Substitutions in a nanobody against the mannitol-specific enzyme IIA component

A histidine that relays a phosphoryl group during mannitol uptake is the most distinctive residue of this site on the mannitol-specific phosphotransferase enzyme IIA component from Bacillota. The binder is a 113-residue nanobody (VHH). All structures and outcomes here are computed predictions, and none is a measurement.

Target sequence: MSEILKKENIYLNCELEDKEAVIRRIGEIFVKDGYATDQYTRAMLEKEKVFNTAIGSSLAIPHGIESMKDQVLQSGIVVMTFPQGLPWGEQEIVKLVVGIAARGDEHIDILSNIATHCASEEETEKIIRSSRDEIYEFFAGV

Starting nanobody: EVQLVESGGGVVQPGGSLRLSCVASRISFRLLRNAWYRQTPGNQRDWLATIDFDSKTSYADSVKGRFTVSRDNAKNTVYLQMNSLRPEDTALYYCRDRINEYWGQGTLVTVSS

Structure prediction before any mutation:
């Protein structure tokens, strides 16, 4: 099984300015690393139109709309931190973005691991202040 | 696949109360951000309430002050407490997460004398 998180796909202290830029960058990484086709960026943008993927705890989990899940080639995630906050739609500010490309039921394990580590604002703040190696240890072994 | 299963519906008199429950069909599926909806025959599903992963809540104006959404993380269950029920609250009630785009069967609430 391919590694779901590579250390180079943990991006600390990102300076991207809006949700669309972040999602497009995540999509490019998914293509580069073979997790998804070049159509997956649109899948993620379409999902955001159905509902905002901010879920609380200053965390967003952009992922593709179900009708385009065949654009995922292997399961993988990308982690980006935004310590100063990033607008995620009109009413949400996030500091941690975990982009998800998942096949079948593999999303269940990925989401469970996220839930273990990011259940509150305080836990998310701890993640944001962590090193790349520490973040890798938190999320890689799903 | 994972389904959300609604329960707790029934028949109640106006002014009464009910508590609805929402659980995932697979115990390992973590409920993160969930919302309650309701539907009457021939109409679209109406959003009622949302609870975020950090337990912050929001409500539609039609139910604010009467309905309370909550979550018990130990039981991986989301609840909708419905108080001061009215005949117009009669509907099929659904819960939904941010991941699963499919609707469950719902649970029927009937408010009548």
């Amino acid at each position: 099984m391919s590694e779901i998180l590579k250390k180079e796909n943990i991006y600390l202290n990102c300076e991207l300015e809006d949700k669309e830029a972040v999602i497009r960058r995540i999509g490019e990484i998914f293509v580069k690393d073979g997790y998804a086709t070049d159509q997956y960026t649109r899948a993620m943008l379409e999902k955001e139109k159905v509902f905002n993927t901010a879920i609380g705890s200053s965390l967003a989990i952009p992922h593709g709309i179900e009708s385009m899940k065949d654009q995922v080639l292997q399961s993988g995630i990308v982690v980006m931190t935004f310590p100063q906050g990033l607008p995620w739609g009109e009413q949400e500010i996030v500091k941690l973005v975990v982009g998800i490309a998942a096949r079948g039921d593999e999303h269940i394990d990925i989401l469970s691991n996220i839930a273990t580590h990011c259940a509150s604002e305080e836990e998310t703040e701890k993640i944001i202040r962590s090193s790349r190696d520490e973040i890798y240890e938190f999320f890689a072994g799903v | 696949e994972v389904q959300l299963v609604e329960s707790g519906g029934g028949v109640v008199q106006p002014g009464g109360s009910l508590r609805l429950s929402c659980v995932a069909s697979r115990i390992s599926f973590r409920l993160l951000r969930n919302a309650w909806y309701r539907q009457t025959p021939g109409n679209q599903r109406d959003w009622l309430a949302t609870i975020d992963f950090d337990s912050k809540t929001s409500y539609a104006d039609s139910v604010k002050g009467r309905f309370t959404v909550s979550r018990d993380n130990a039981k991986n269950t989301v609840y909708l407490q419905m108080n001061s029920l009215r005949p117009e609250d009669t509907a099929l009630y659904y819960c939904r997460d941010r991941i699963n785009e499919y609707w469950g069967q719902g649970t029927l609430v009937t408010v009548s004398s």

Residues are numbered sequentially along each chain, so nanobody positions do not follow a standard antibody scheme. The histidine is the target's H63, in a loop, and the surrounding site includes a loop stretch from F51 to S57 and a helical face from D105 to A115.

In the starting model, the nanobody's CDR1 reaches both the helix and the loop stretch, CDR2 lies around target I55, and CDR3 extends toward target K47. Each design makes one substitution in the nanobody and is compared with the current lead, the best design up to that point.

Design 1. R98E, in CDR3, is expected to give a weaker binder than the starting nanobody. The arginine rests against target F51 and I55, and with glutamate the complex cannot be modelled reliably. Arginine has a long aliphatic stem that can cover nonpolar side chains, whereas glutamate is shorter and oppositely charged. The difference may matter in this starting interface, but there are no dependable new contacts to confirm it.

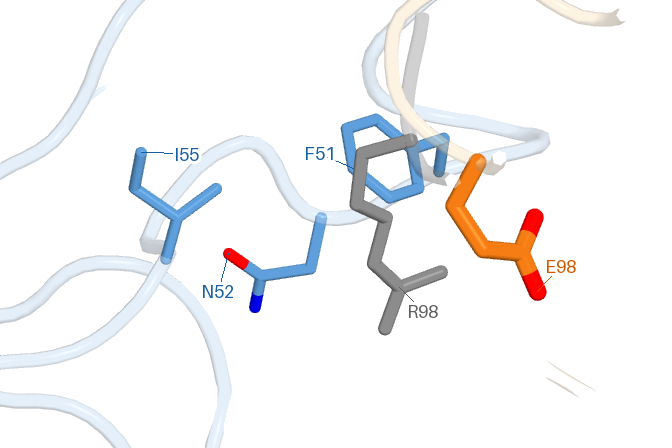
R98E is shown near target F51, N52 and I55, with the old side chain in gray, the new one in orange and the target's residues in blue. Only one of the repeated predictions is pictured each time, with dashes for its possible hydrogen bonds; the description keeps to bonds found in a majority of the models.

Design 2. With F29L in CDR1, the nanobody is expected to be a weaker binder. The phenylalanine lies against I108 on the target helix, while the leucine variant has no well-defined position on the target. Leucine is also hydrophobic, so the broad, flat surface of the ring is probably what is missed.

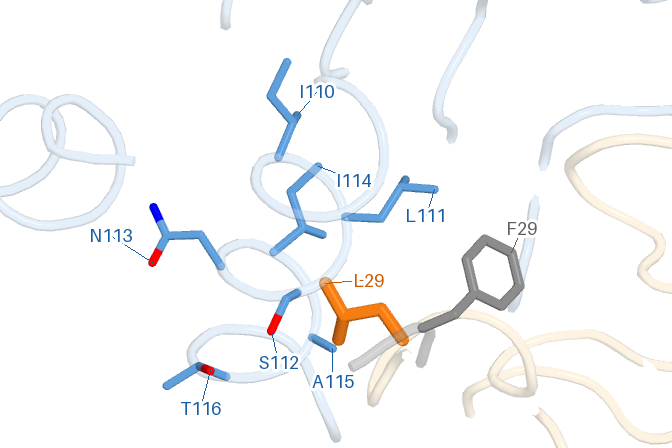
F29L is laid onto the earlier design's pose, near target L111, S112 and A115.

Design 3. F53E, in CDR2, is predicted to make a weaker binder. The phenylalanine forms a backbone-to-backbone hydrogen bond with target I55, and it also contacts the side of the site formed by I55, A115, C118 and A119. No trustworthy arrangement emerges for the glutamate variant. A likely reason is that this nonpolar patch offers nothing to compensate a carboxylate for the water it would shed.

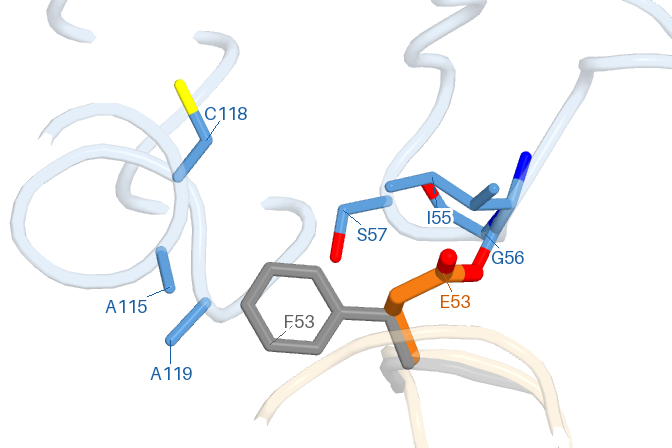
F53E is superimposed on the earlier design's pose, beside target I55, A115, C118 and A119.

Design 4. A weaker binder is expected from S28L in CDR1. The serine only grazes target I108 and S112, and the placement of the leucine variant is uncertain. A slight contact does not necessarily mean there is space to fill. Leucine may crowd the helix or disturb the shape of CDR1.

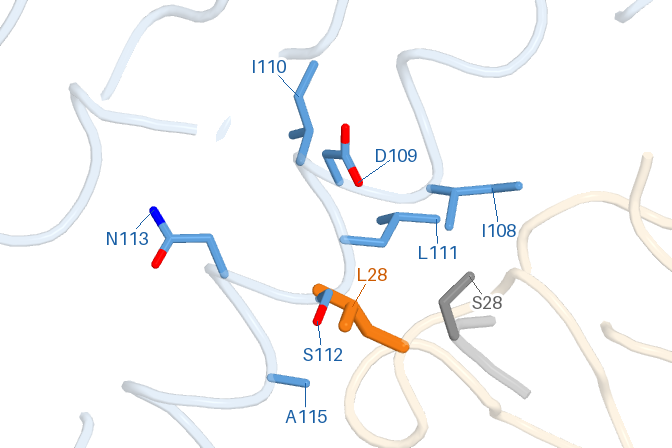
S28L is overlaid on the earlier design's pose, near target I108, L111 and S112.

Design 5. The CDR3 substitution I99N is expected to yield a weaker binder. Isoleucine makes a hydrophobic contact with target L111, and the asparagine variant does not settle into a credible complex. Asparagine is close in size but ends in a polar amide, which is presumably a poor partner for a leucine side chain.

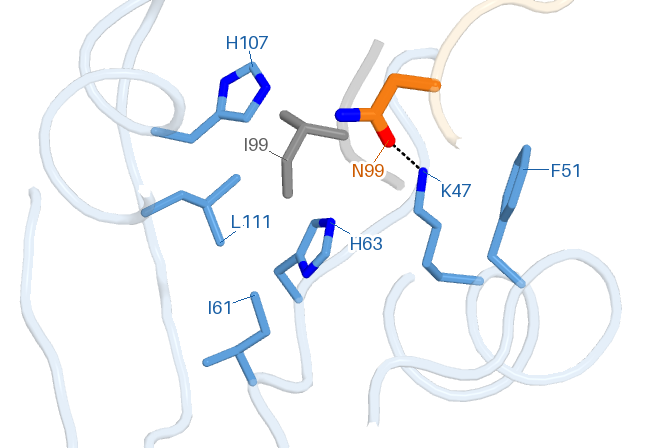
I99N is shown among target K47, F51, I61, H63 and L111.

Design 6. S28G, in CDR1, is expected to be a stronger binder and becomes the current lead. Like the serine, the glycine only brushes target I108 and S112, so the contact changes lie elsewhere. Nanobody R30 now reaches target S112 and nanobody D52 reaches target I55, while nanobody V2 leaves target I108 and nanobody E101 leaves target E66. Together with S28L, this suggests that a minimal, flexible residue here lets the neighbouring positions sit more favourably.

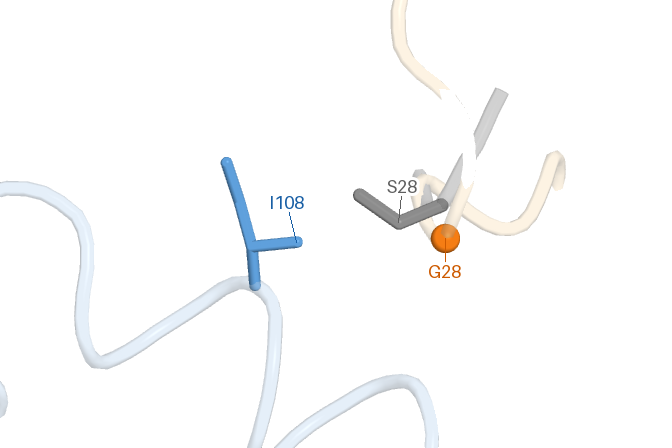
S28G is shown next to target I108.

Design 7. Adding R30T in CDR1 is expected to produce a weaker binder than the current lead. The arginine lies along the target helix at S112 and A115, and the prediction cannot place the threonine variant with any certainty. Neither partner is charged, so the arginine's value may lie in its reach, which a short, branched threonine cannot match.

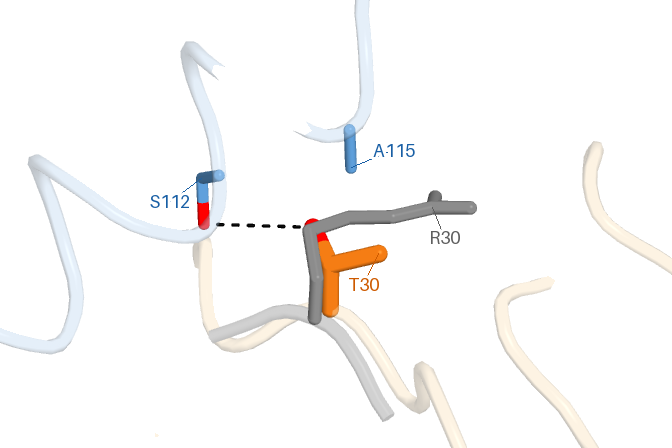
R30T is shown beside target S112 and A115.

Design 8. R33K, in CDR1, is expected to be a much stronger binder, and it joins S28G in the current lead. In the S28G model, the arginine contacts target I55 and hydrogen-bonds to the backbone of target N52. Lysine keeps these interactions and also bonds to the backbone of target A54. Its compact ammonium group may fit among the loop's carbonyl oxygens better than a wide, planar guanidinium does. The gain may also reflect changes farther away: nanobody L32 meets target A115, nanobody E101 returns to target E66, and nanobody Y102 forms a hydrogen bond with target H107.

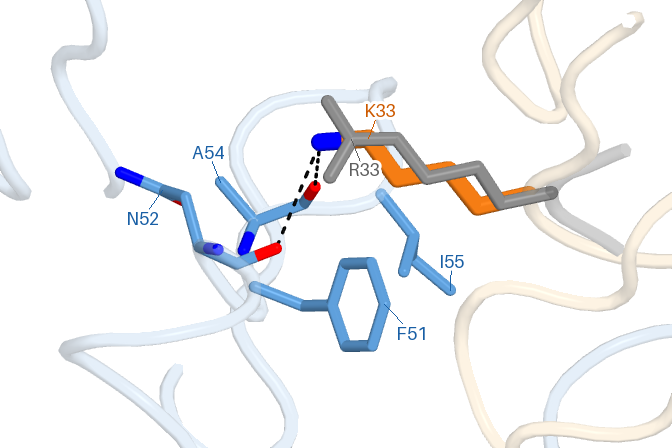
R33K is shown with target F51, N52, A54 and I55.

Design 9. With I99M in CDR3, a much weaker binder is expected. In the current lead, the isoleucine's backbone hydrogen-bonds to target K47 and H63, and its side chain sits among target I55, I61 and L111. Methionine retains the hydrogen bonds and the contacts with I55 and I61, but exchanges L111 for target F51 and T53. Nanobody R30 also loses target A115, R98 loses its backbone bond to target K47, and E101 loses target E66. The longer, more flexible side chain appears to shift toward the target loop at the expense of the helix.

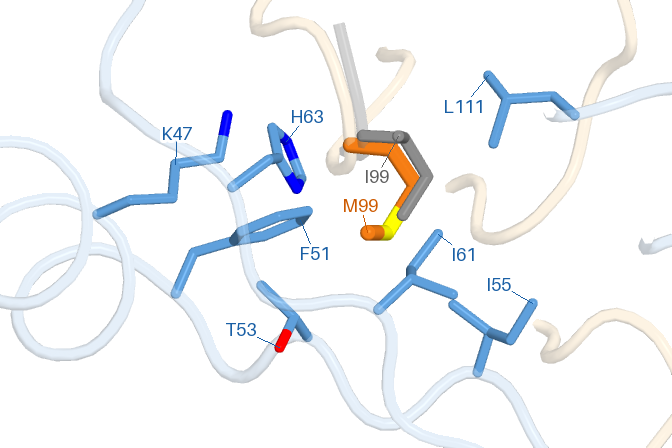
I99M is shown among target K47, F51, T53, I55, I61, H63 and L111.

Design 10. I99Y, at the same CDR3 position, is expected to be a far weaker binder. Tyrosine lies against target H63, H107 and L111 and keeps the backbone bond to K47, but it gives up isoleucine's backbone bond to H63 and its contacts with I55 and I61. Nanobody E101 makes added contact with target K47, while nanobody K33 loses its bond to target N52. The ring is probably too bulky to sit where isoleucine does.

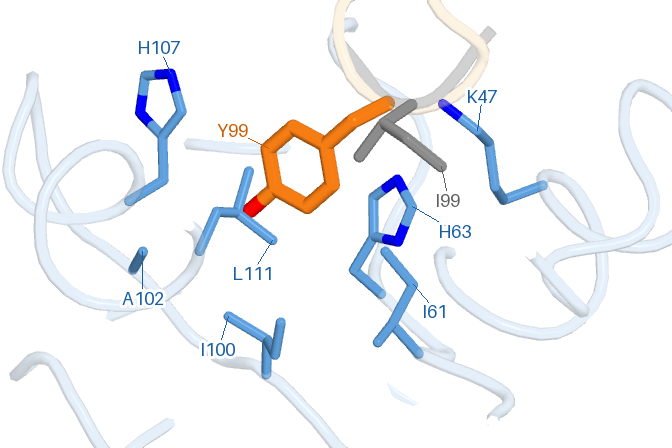
I99Y is shown among target K47, I61, H63, H107 and L111.

Design 11. N100L, in CDR3, is expected to give a stronger binder and is carried forward with S28G and R33K. The asparagine makes only glancing contact with target K47, E66, H107 and L111, whereas leucine settles against H107 and L111. The hydrogen bond from nanobody Y102 to target H107 disappears. Covering this part of the helix with a nonpolar side chain plausibly outweighs that loss.

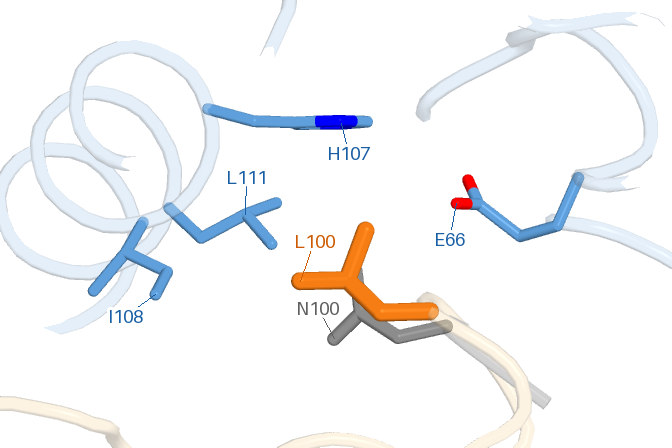
N100L is shown near target E66, H107, I108 and L111.

Design 12. R98E, now made in CDR3 of the current lead, is expected to bind about as well as that lead and is not retained. Both arginine and glutamate contact target F51 and hydrogen-bond to target K47 through the backbone. Nanobody K33 and I99 take up contact with target F51 as R96 and E101 release it, and nanobody D54 gains contact with target S57. A backbone bond does not require a particular side chain, which may explain the tolerance. The contrast with design 1 suggests that the cost of this substitution depends on how well the rest of the interface is secured.

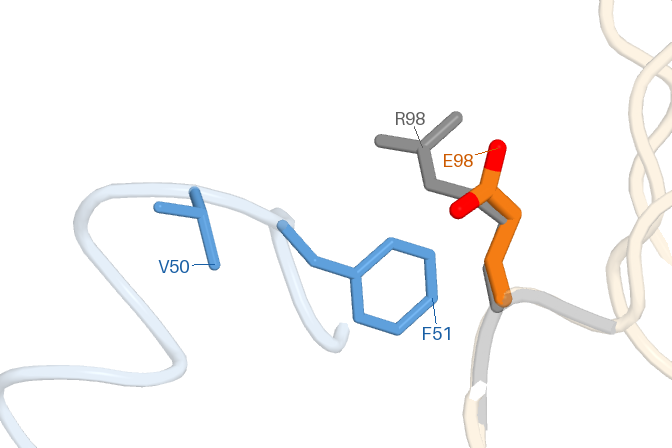
R98E is shown beside target V50 and F51.

Design 13. The CDR2 substitution F53N is expected to make a much weaker binder. Asparagine preserves the backbone hydrogen bond with target I55 but loses the ring's contacts with target A115 and A119. Nanobody K33 gains target F51, R96 and E101 lose it, and E101 also parts from target E66. The same changes around F51 accompany the neutral result of design 12, so the uncovered alanines are the more likely cause.

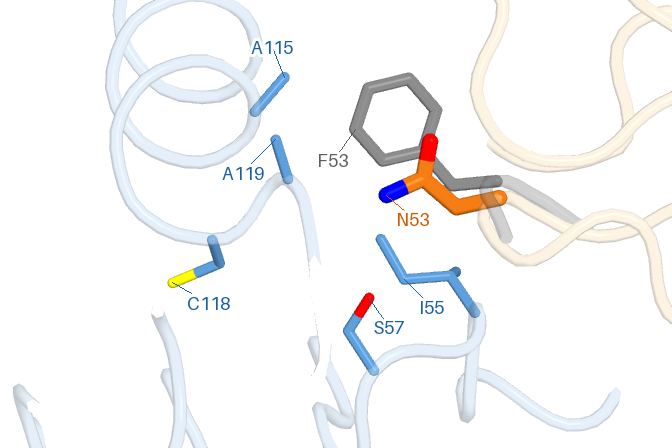
F53N is shown near target I55, S57, A115, C118 and A119.

Design 14. For F53V, also in CDR2, the expectation is a far weaker binder. Valine keeps the backbone bond to target I55 and touches I55 and G56, but falls short of target A115 and A119, where the phenylalanine rests. Nanobody E101 again loses target E66. Taken with the glutamate and asparagine variants, this suggests that the position needs a side chain that is both nonpolar and large enough to reach those alanines.

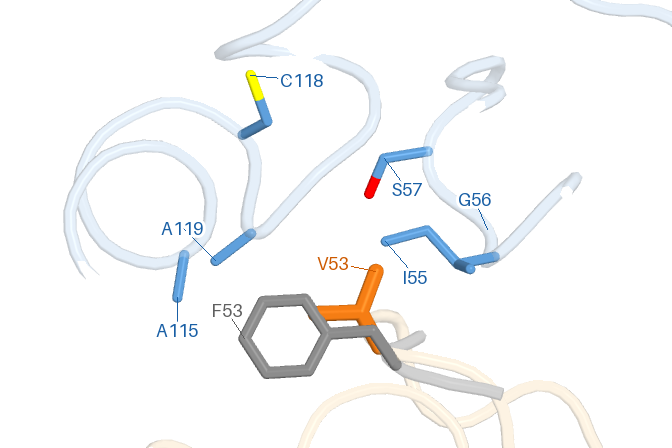
F53V is shown with target I55, G56, A115, C118 and A119.

Design 15. L32I, in CDR1, is expected to be a much weaker binder. Isoleucine keeps leucine's contacts with target L111 and A115 and adds target I55. Elsewhere, nanobody K33 gains target F51, R96 and E101 lose it, and E101 separates from target E66. These contacts do not readily explain so large a drop. One possibility is that branching next to the backbone strains CDR1 or alters its fit against the helix.

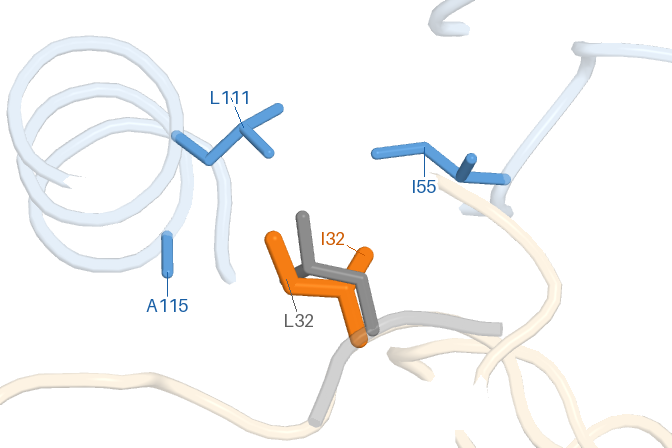
L32I is shown among target I55, L111 and A115.

Design 16. A far weaker binder is predicted for E101G in CDR3. The glutamate forms a salt bridge with target K47, contacts target F51 and E66, and hydrogen-bonds to the backbone of E66. Glycine keeps only a faint contact with F51. Nanobody I99 gains target I55, but nanobody R98 loses its backbone bond to target K47. Removing the carboxylate and loosening the backbone probably deprives CDR3 of an anchor at this edge of the site.

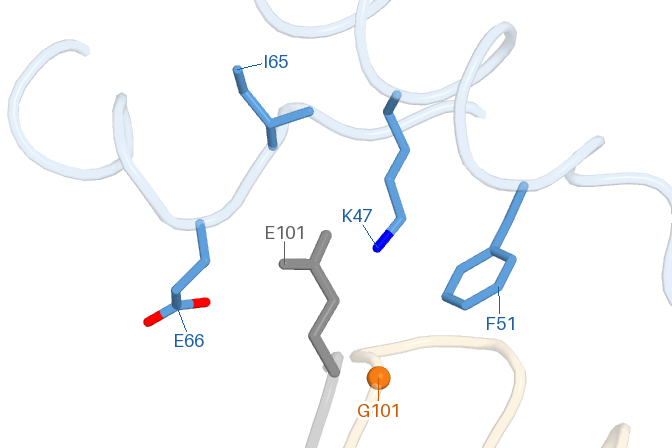
E101G is shown near target K47, F51, I65 and E66.

Design 17. I99H, in CDR3, is expected to yield a much weaker binder. Histidine touches target H63 and L111 and retains the backbone bond to K47, but loses isoleucine's backbone bond to H63 and its contact with I61. Nanobody L100 comes away from target H107 and L111, and nanobody L32 from target A115. A new salt bridge between nanobody K33 and target E92 does not compensate. As with tyrosine, a flat ring seems ill suited to a space that takes a compact aliphatic group.

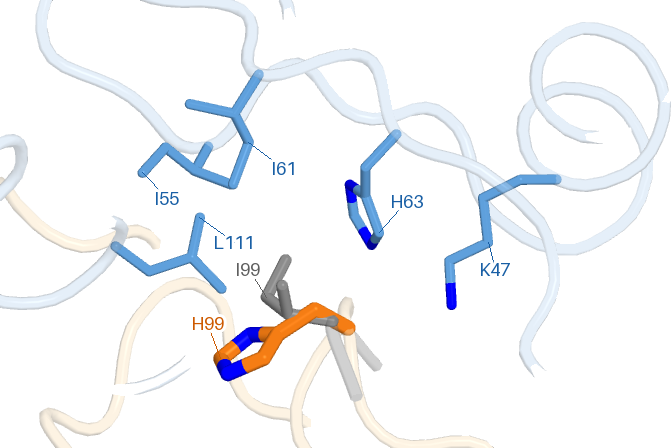
I99H is shown among target K47, I55, I61, H63 and L111.

Design 18. With L32N in CDR1, the nanobody is expected to be a far weaker binder. Leucine rests on target L111 and A115, and the asparagine variant has no dependable modelled complex. Asparagine branches at the same point as leucine but is polar, while isoleucine is nonpolar but branches differently. Since both fare poorly, the position appears to need leucine's shape as well as its hydrophobicity.

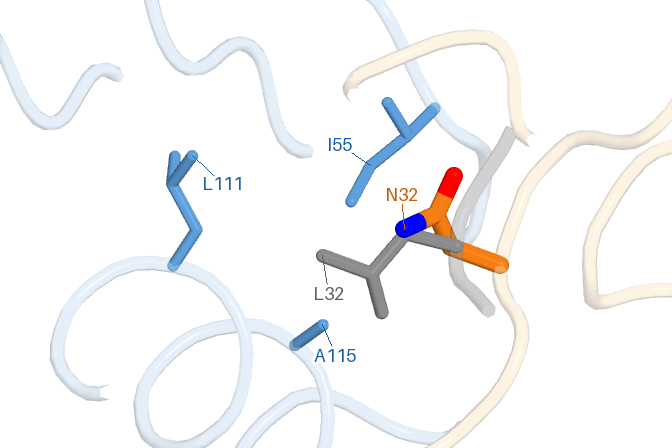
L32N is shown near target I55, L111 and A115.

The best design overall is design 11, which carries S28G, R33K and N100L. It is expected to be a much stronger binder than the starting nanobody, and its interface is predicted with confidence.

Final nanobody: EVQLVESGGGVVQPGGSLRLSCVASRIGFRLLKNAWYRQTPGNQRDWLATIDFDSKTSYADSVKGRFTVSRDNAKNTVYLQMNSLRPEDTALYYCRDRILEYWGQGTLVTVSS

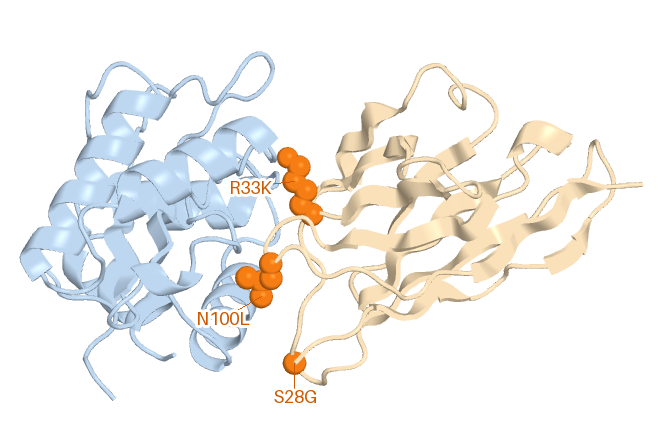
The whole final complex is shown with the target in pale blue, the nanobody in pale orange and the side chains that differ from the start as orange spheres.

The predictions favor a binder that covers the target's nonpolar surface with closely fitting side chains. On the nanobody, this means phenylalanine at 29 against target I108, leucine at 32 against L111 and A115, a large nonpolar ring at 53 over A115 and A119, and leucine at 100 against H107 and L111. Position 99 favors isoleucine, the only residue tried there that is modelled touching both target I61 and L111. Glycine suits nanobody position 28, and position 30 does better with a long arginine than with threonine.

The favored polar anchors are nanobody K33, which bonds to the backbone of target N52 and A54, and nanobody E101, which pairs with target K47. The backbone of nanobody F53 bonds to target I55, and that of I99 to target K47 and H63. Salt bridges from nanobody R26 to target D105 and from nanobody K56 to target E92 also appear in the final model, although no substitution tests them. Position 98 tolerates either charge in the final interface, though not in the starting one.

The predictions disfavor bulk at nanobody position 28, the polar replacements tried at 32, 53 and 99, rings at 99, and removal of the side chain at 101. They also caution against treating hydrophobic residues as interchangeable, since F29L, L32I, F53V and I99M are all expected to weaken binding.